The target is a DinB-like domain-containing protein from Paenibacillus.

Target sequence: MLHPNTIKVREQIWNFAGSLDEPILNEHARPDQWTIAQVMEHLYLMETAITDRLAHTIQQDEPTPAPVSGATATPSFHLTLDRSRHIPAPPAMVPADKHLTLTELRARLDRSRSRLEETIQTASSEDLHLKTMNHPVFGPLTLEEWNEFIGLHEQRHLEQMKEIHAALTAAD

Starting minibinder sequence: MSFDFSKLTEREQELLILAIETYSEAFANGEDFSLDEFRPIVPPEMVEKLKELFWDYMTEEGGF

Here is the predicted structure of the unmutated complex.
């Protein structure tokens, strides 16, 4: 079963996005920032990628765990970095489309969510609690923790979308 | 996309670029990756610094 917060956050995203006029969805608050639609496309890309990894991990006999796991959460990140050097963003995470309608976004996100739900439903309790996938920063997370993580990731991006919207309406 | 590297030491820039490239390849191939894989090749405090830098980069540029 999907984590309750993961379900709740997706509903909050639809309530927020459904309240917007279509032009706002695709308007850049700043030239170098994603639009709200692009953030939503990113959510689709991430859910698809995580689902692919979950499906693969569920079918494996045994994951290779990191030597130590658990309480490695770092409380804060404070470095300010100079923007004078370019590194390409990872292509699979970066939204490619310049303009997306809410209808197109709904179709994509409903599809990726349905696939995620089906994938979680195939997992045993042993799969969910014993198998892991690495988060690049946080290290090994159980599949149940990934189930919750999707919602936390979407919640952070919902706050980003609200900030974009606030910037767009403040400029008017 | 622009990410500001100029306040990093040369070594920090090299490691961050390597981490981003390694993660991007692992992500594209559906492969597992953790920055803890850098522990054998850098001082321990550098791994923790690299995790902070990578998080900042990915939340700003990579969609974390």
């Amino acid at each position: 079963m999907l984590h309750p917060n993961t379900i709740k956050v997706r509903e909050q995203i639809w309530n927020f996005a459904g309240s917007l006029d279509e032009p706002i969805l695709n308007e850049h608050a700043r030239p170098d920032q994603w639009t709200i639609a692009q953030v939503m496309e990113h959510l689709y890309l991430m859910e698809t990628a995580i689902t692919d990894r979950l499906a693969h991990t569920i079918q494996q006999d045994e994951p290779t765990p990191a030597p130590v796991s658990g309480a490695t959460a770092t409380p804060s990140f404070h470095l300010t970095l100079d923007r004078s050097r370019h590194i390409p963003a990872p292509p699979a995470m970066v939204p490619a489309d310049k303009h997306l309608t809410l209808t197109e976004l709904r179709a994509r996100l409903d599809r990726s969510r349905s696939r995620l739900e089906e994938t979680i439903q195939t997992a045993s309790s042993e799969d969910l609690h014993l198998k892991t996938m690495n988060h690049p920063v946080f290290g090994p997370l159980t599949l149940e923790e990934w189930n919750e993580f999707i919602g936390l990731h979407e919640q952070r991006h919902l706050e980003q979308m609200k900030e974009i919207h606030a910037a767009l309406t403040a400029a008017d | 996309m622009s990410f500001d590297f100029s306040k990093l030491t040369e070594r920090e820039q090299e490691l961050l670029i390597l981490a981003i490239e390694t993660y991007s390849e692992a992500f594209a191939n559906g492969e597992d990756f953790s920055l803890d894989e850098f522990r054998p090749i850098v001082p321990p405090e550098m791994v923790e610094k690299l995790k902070e830098l990578f998080w900042d980069y990915m939340t700003e540029e990579g969609g974390f």

Every structure and outcome here reflects a computed view of the interface, not a laboratory measurement.

Is the binder mutation G63L bad news for predicted binding? No, good news: predicted binding rises, and this variant becomes the running best. Binder G63, in the terminal loop, makes backbone hydrogen bonds to target H42, H153 and H157. Leucine keeps only the bond to H42 but rests against target W34, A89, P90 and M93. That nonpolar contact probably outweighs the lost bonds, though the pose also shifts and brings binder I41 against target F77.

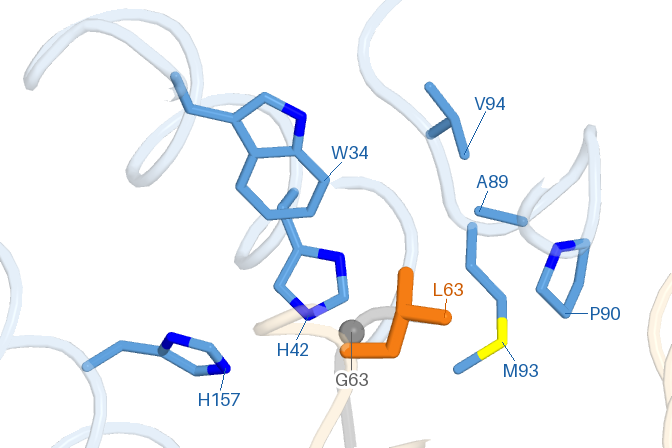
G63L is shown with the old residue in gray, the new one in orange, and target residues including W34, H42, A89, P90 and M93 in blue. Throughout, dashed lines are the polar contacts of just the one model drawn; a bond that most other predictions lack is treated as absent in the text.

Can you tell whether A28V improves or worsens modelled binding? Neither; it looks neutral, and the running best stands. Alanine and valine both just graze target A92 from the binder's first helix, so the extra bulk seems to find little to cover.

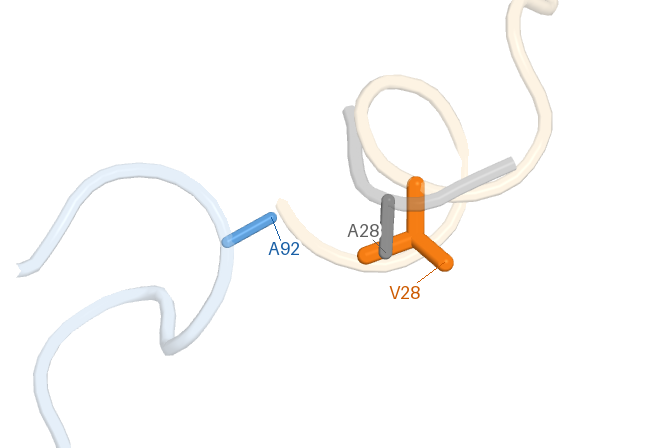
A28V is shown beside target A92.

Suppose I41K were present. Would the design be a poorer predicted binder? No, about as good as before, so I41 stays. This binder loop residue lies against target P75 and F77. Lysine finds no lasting partner, and binder L18 also loses touch with target F77, which suggests that this patch contributes little.

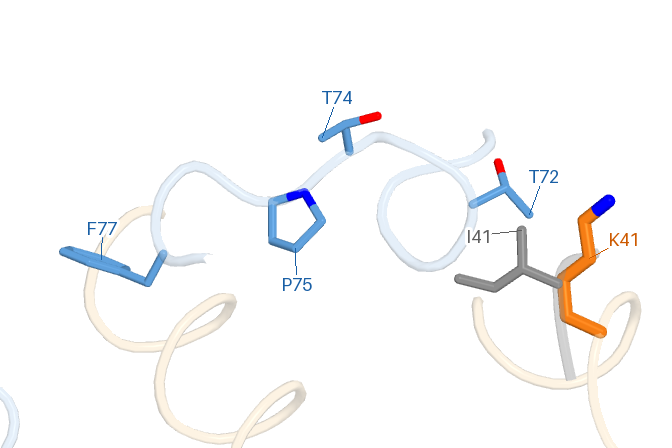
I41K is shown with target T72, T74, P75 and F77.

In which direction does D32Y push predicted binding? Steeply downward, and the mutation is dropped. From a binder loop, D32 forms a salt bridge with target R53 and hydrogen bonds with target N134, including its backbone. With tyrosine, the binder cannot be placed with confidence. A bulky, neutral ring presumably cannot reproduce the charge pairing and geometry of a short carboxylate.

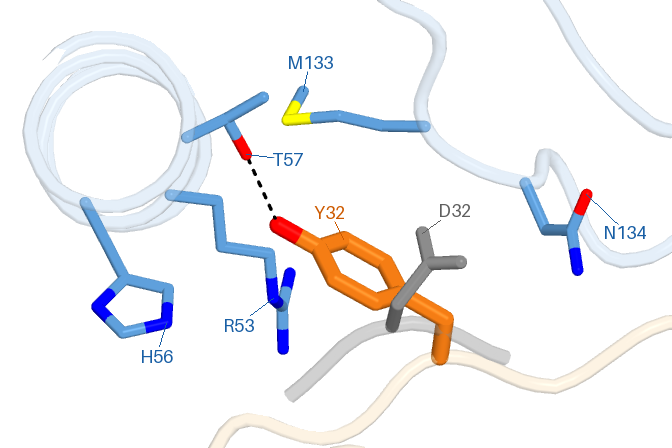
D32Y is shown among target residues including R53 and N134.

True or false: L15R makes the design a weaker predicted binder. True, a much weaker one, so L15 stays. This leucine in the binder's first helix has no persistent target contact, yet arginine leaves the modelled complex uncertain. The contacts do not explain this; a charge here may disturb the binder's own fold.

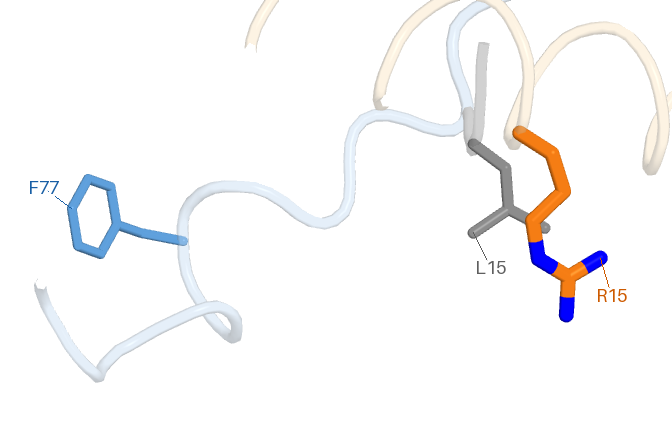
L15R is shown with target F77.

Should the F27K variant be considered a downgrade from the running best? Yes, a large predicted downgrade, and it is discarded. F27, in the binder's first helix, nestles among target M46, A49, A92 and M93, whereas the lysine variant has no reliable placement. These methionines and alanines suit a hydrophobic ring and probably offer nothing to compensate for a buried charge.

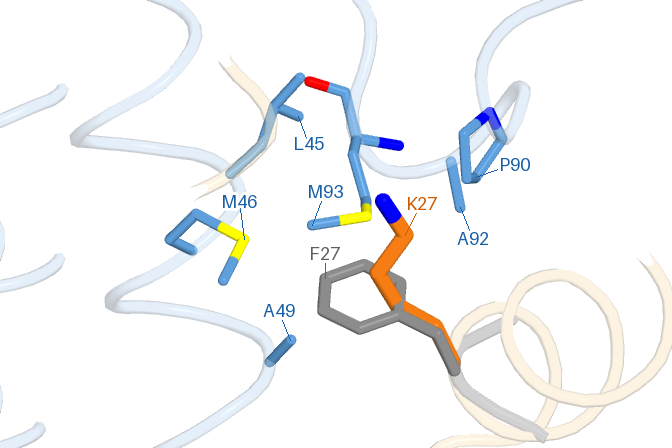
F27K is laid onto the earlier design's pose, with target residues including M46, A49, A92 and M93.

Is T59V bad news for computed binding? No, it's neutral news, and the running best is unchanged. Threonine in the binder's third helix leans on target R156, while valine has no regular partner. Binder I41 also leaves target F77, but binder I17 and P40 meet target L81 and S69, respectively. The gains and losses may simply balance.

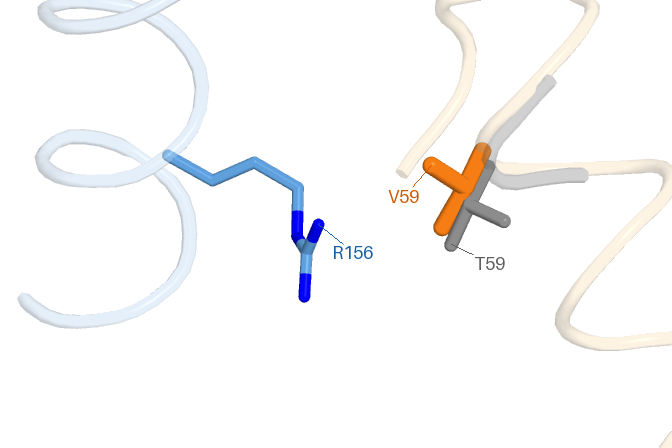
T59V is shown beside target R156.

Can you tell whether R11P improves or worsens predicted binding? Neither, and it is not kept. Neither residue holds a target contact from this spot early in the binder's first helix. Proline often disrupts helices but is easier to accommodate near their start, which may be why it is tolerated.

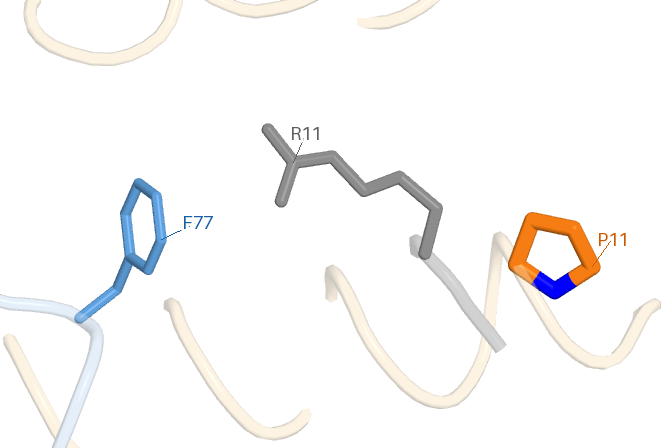
R11P is shown with target F77.

Suppose G62T were present. Would the design be expected to bind more poorly? Yes, far more poorly, so G62 stays. This glycine in the binder's terminal loop skims target W34, H42, H157 and Q160. Threonine presses against W34, but binder L63 loses its backbone hydrogen bond to target H42, and binder T59 leaves target R156. The loop probably needs glycine's small size or flexibility to seat itself.

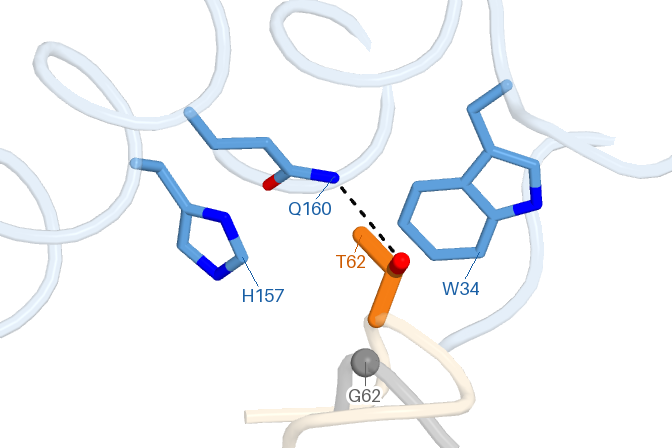
G62T is shown with target W34, H157 and Q160.

In which direction does L18I push modelled binding? Nowhere much, and the running best stays put. In the binder's first helix, leucine touches target F77, while isoleucine touches target L79. Trading one hydrophobic neighbor for another appears to be an even exchange.

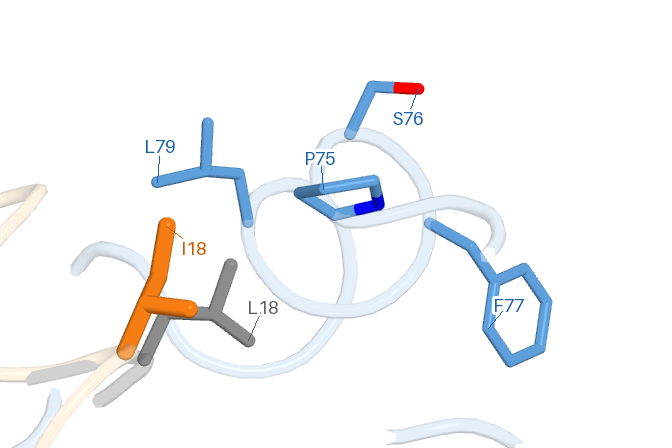
L18I is shown with target P75, S76, F77 and L79.

True or false: W55Y weakens predicted binding. False; the prediction barely shifts, and W55 is retained. Either ring reaches from the binder's third helix to target V137 and F138, so the smaller aromatic seems sufficient. Binder L18, I20 and L63 lose their respective contacts with target F77, I87 and A89, at little apparent cost.

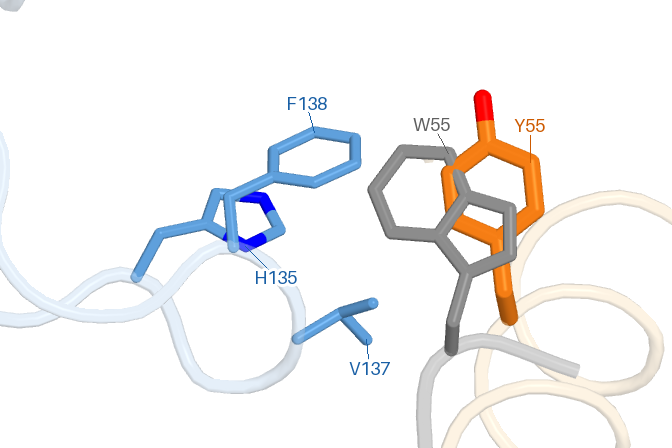
W55Y is shown with target H135, V137 and F138.

Should we count the E14M variant as a downgrade from the running best? Yes, a predicted downgrade, and it is set aside. Glutamate in the binder's first helix lies against target L81, whereas methionine settles on no target residue. Binder F5 and L63 also lose target I87 and P90, respectively, although binder L18 gains target T80. Glutamate may help position the helix in a way that added hydrophobicity cannot replace.

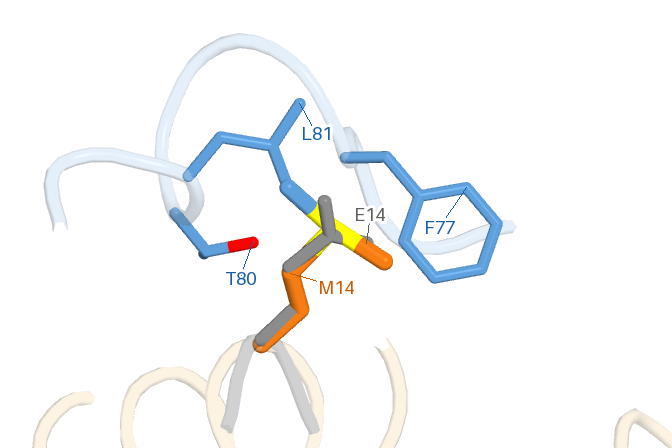
E14M is shown with target F77, T80 and L81.

Is E21Q bad news for predicted binding? No, good news: predicted binding rises, and E21Q joins G63L in the running best. Glutamate in the binder's first helix only brushes target L79, and glutamine has no consistent contact. Binder L18 even loses target F77, and binder T59 loses target R156, so the contacts do not account for the gain. Removing a charge near a nonpolar surface is one possible reason.

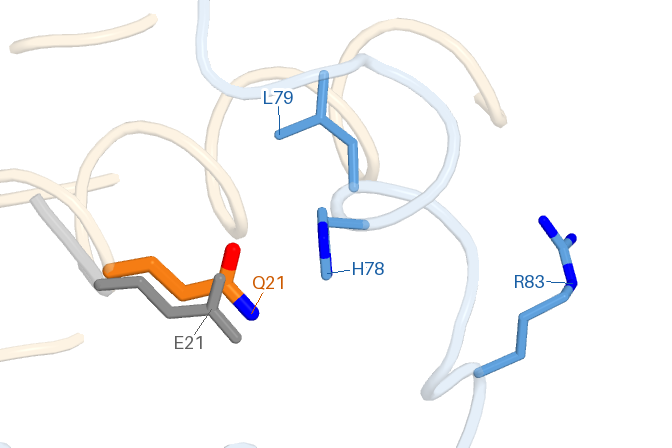
E21Q is shown with target H78, L79 and R83.

Can you tell whether E37Q improves or worsens computed binding? Neither; it looks neutral and is not carried forward. Glutamate in the binder's second helix has no stable target partner, and glutamine merely grazes target P67 and S69, while binder L18 loses target L79. The charge seems to matter little at this peripheral position.

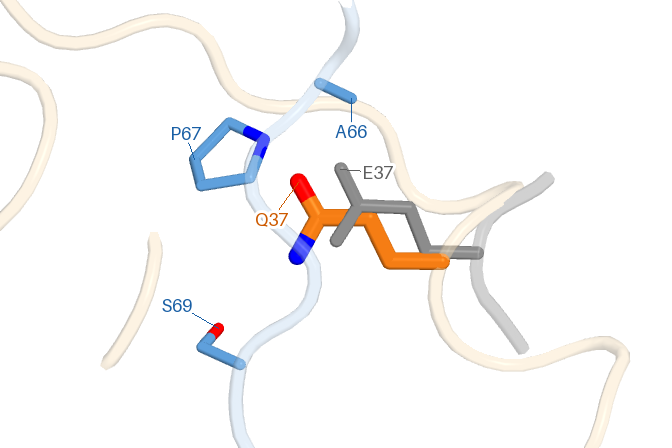
E37Q is shown with target A66, P67 and S69.

Suppose S2K were present. Would the design become a poorer predicted binder? No, about as good as before, so S2 stays. Serine in the binder's opening loop has no sustained target contact, and lysine only just reaches target Q33, probably too lightly to matter.

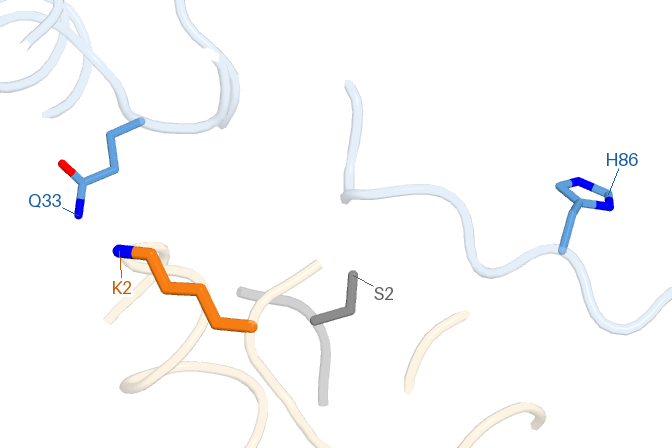
S2K is shown with target Q33 and H86.

In which direction does S24F push predicted binding? Upward, and it joins G63L/E21Q in the running best. Serine in the binder's first helix touches only target P90, while phenylalanine spreads across target I87, P88, A89, P90 and M93. Covering this nonpolar stretch with a broad ring is the likely benefit. Elsewhere, binder L18 moves from target L79 to F77, binder K51 and T59 meet target V137 and R156, respectively, and binder M58 leaves target M93.

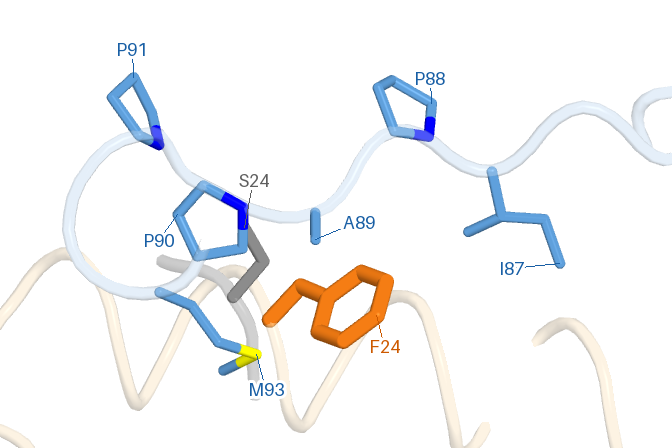
S24F is shown with target I87, P88, A89, P90, P91 and M93.

True or false: E14L makes the design a weaker predicted binder. True, it is predicted to be weaker, and E14 stays. Leucine at this first-helix position trades target L81 for R83. Binder E10 gains a salt bridge with target R83, while binder T59 loses target R156. Both methionine and leucine remove the charge and give up the L81 contact, so either loss could underlie the decline.

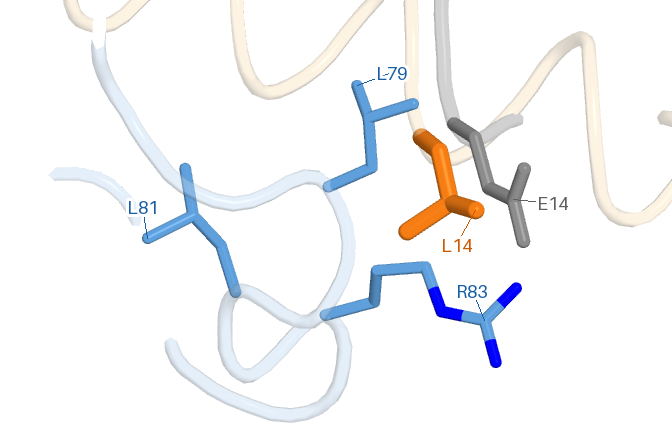
E14L is shown with target L79, L81 and R83.

The best design overall carries G63L/E21Q/S24F. It is predicted to bind far better than the starting design, and its interface is modelled with confidence.

Final sequence: MSFDFSKLTEREQELLILAIQTYFEAFANGEDFSLDEFRPIVPPEMVEKLKELFWDYMTEEGLF

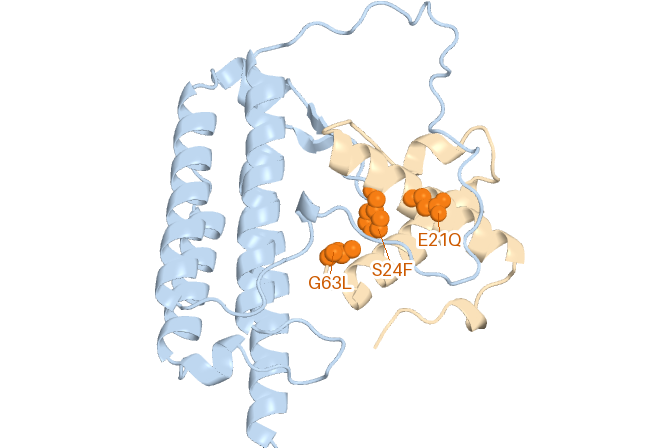
The whole final complex is shown with the target in pale blue, the binder in pale orange, and the G63L/E21Q/S24F side chains as orange spheres.

Against this target, the predictions favor hydrophobic coverage around target M93. That means aromatic rings at binder position 24, over target I87 to P90, and position 27, against target M46, A49 and A92, plus a leucine at 63 that reaches target W34. They also favor a short acidic side chain at binder position 32 to pair with target R53 and N134. Binder Y23, F33, L35, F54, W55 and F64 cover the target loop from H135 to F138, though of these only position 55 is tested, and it accepts tryptophan or tyrosine.

Around that core, the predictions favor glycine at binder position 62, glutamate at 14, leucine at 15, and glutamine over glutamate at 21. They disfavor arginine at 15, lysine at 27, tyrosine at 32, threonine at 62, and methionine or leucine at 14, and they offer little reward for mutations that merely graze the edge of the site.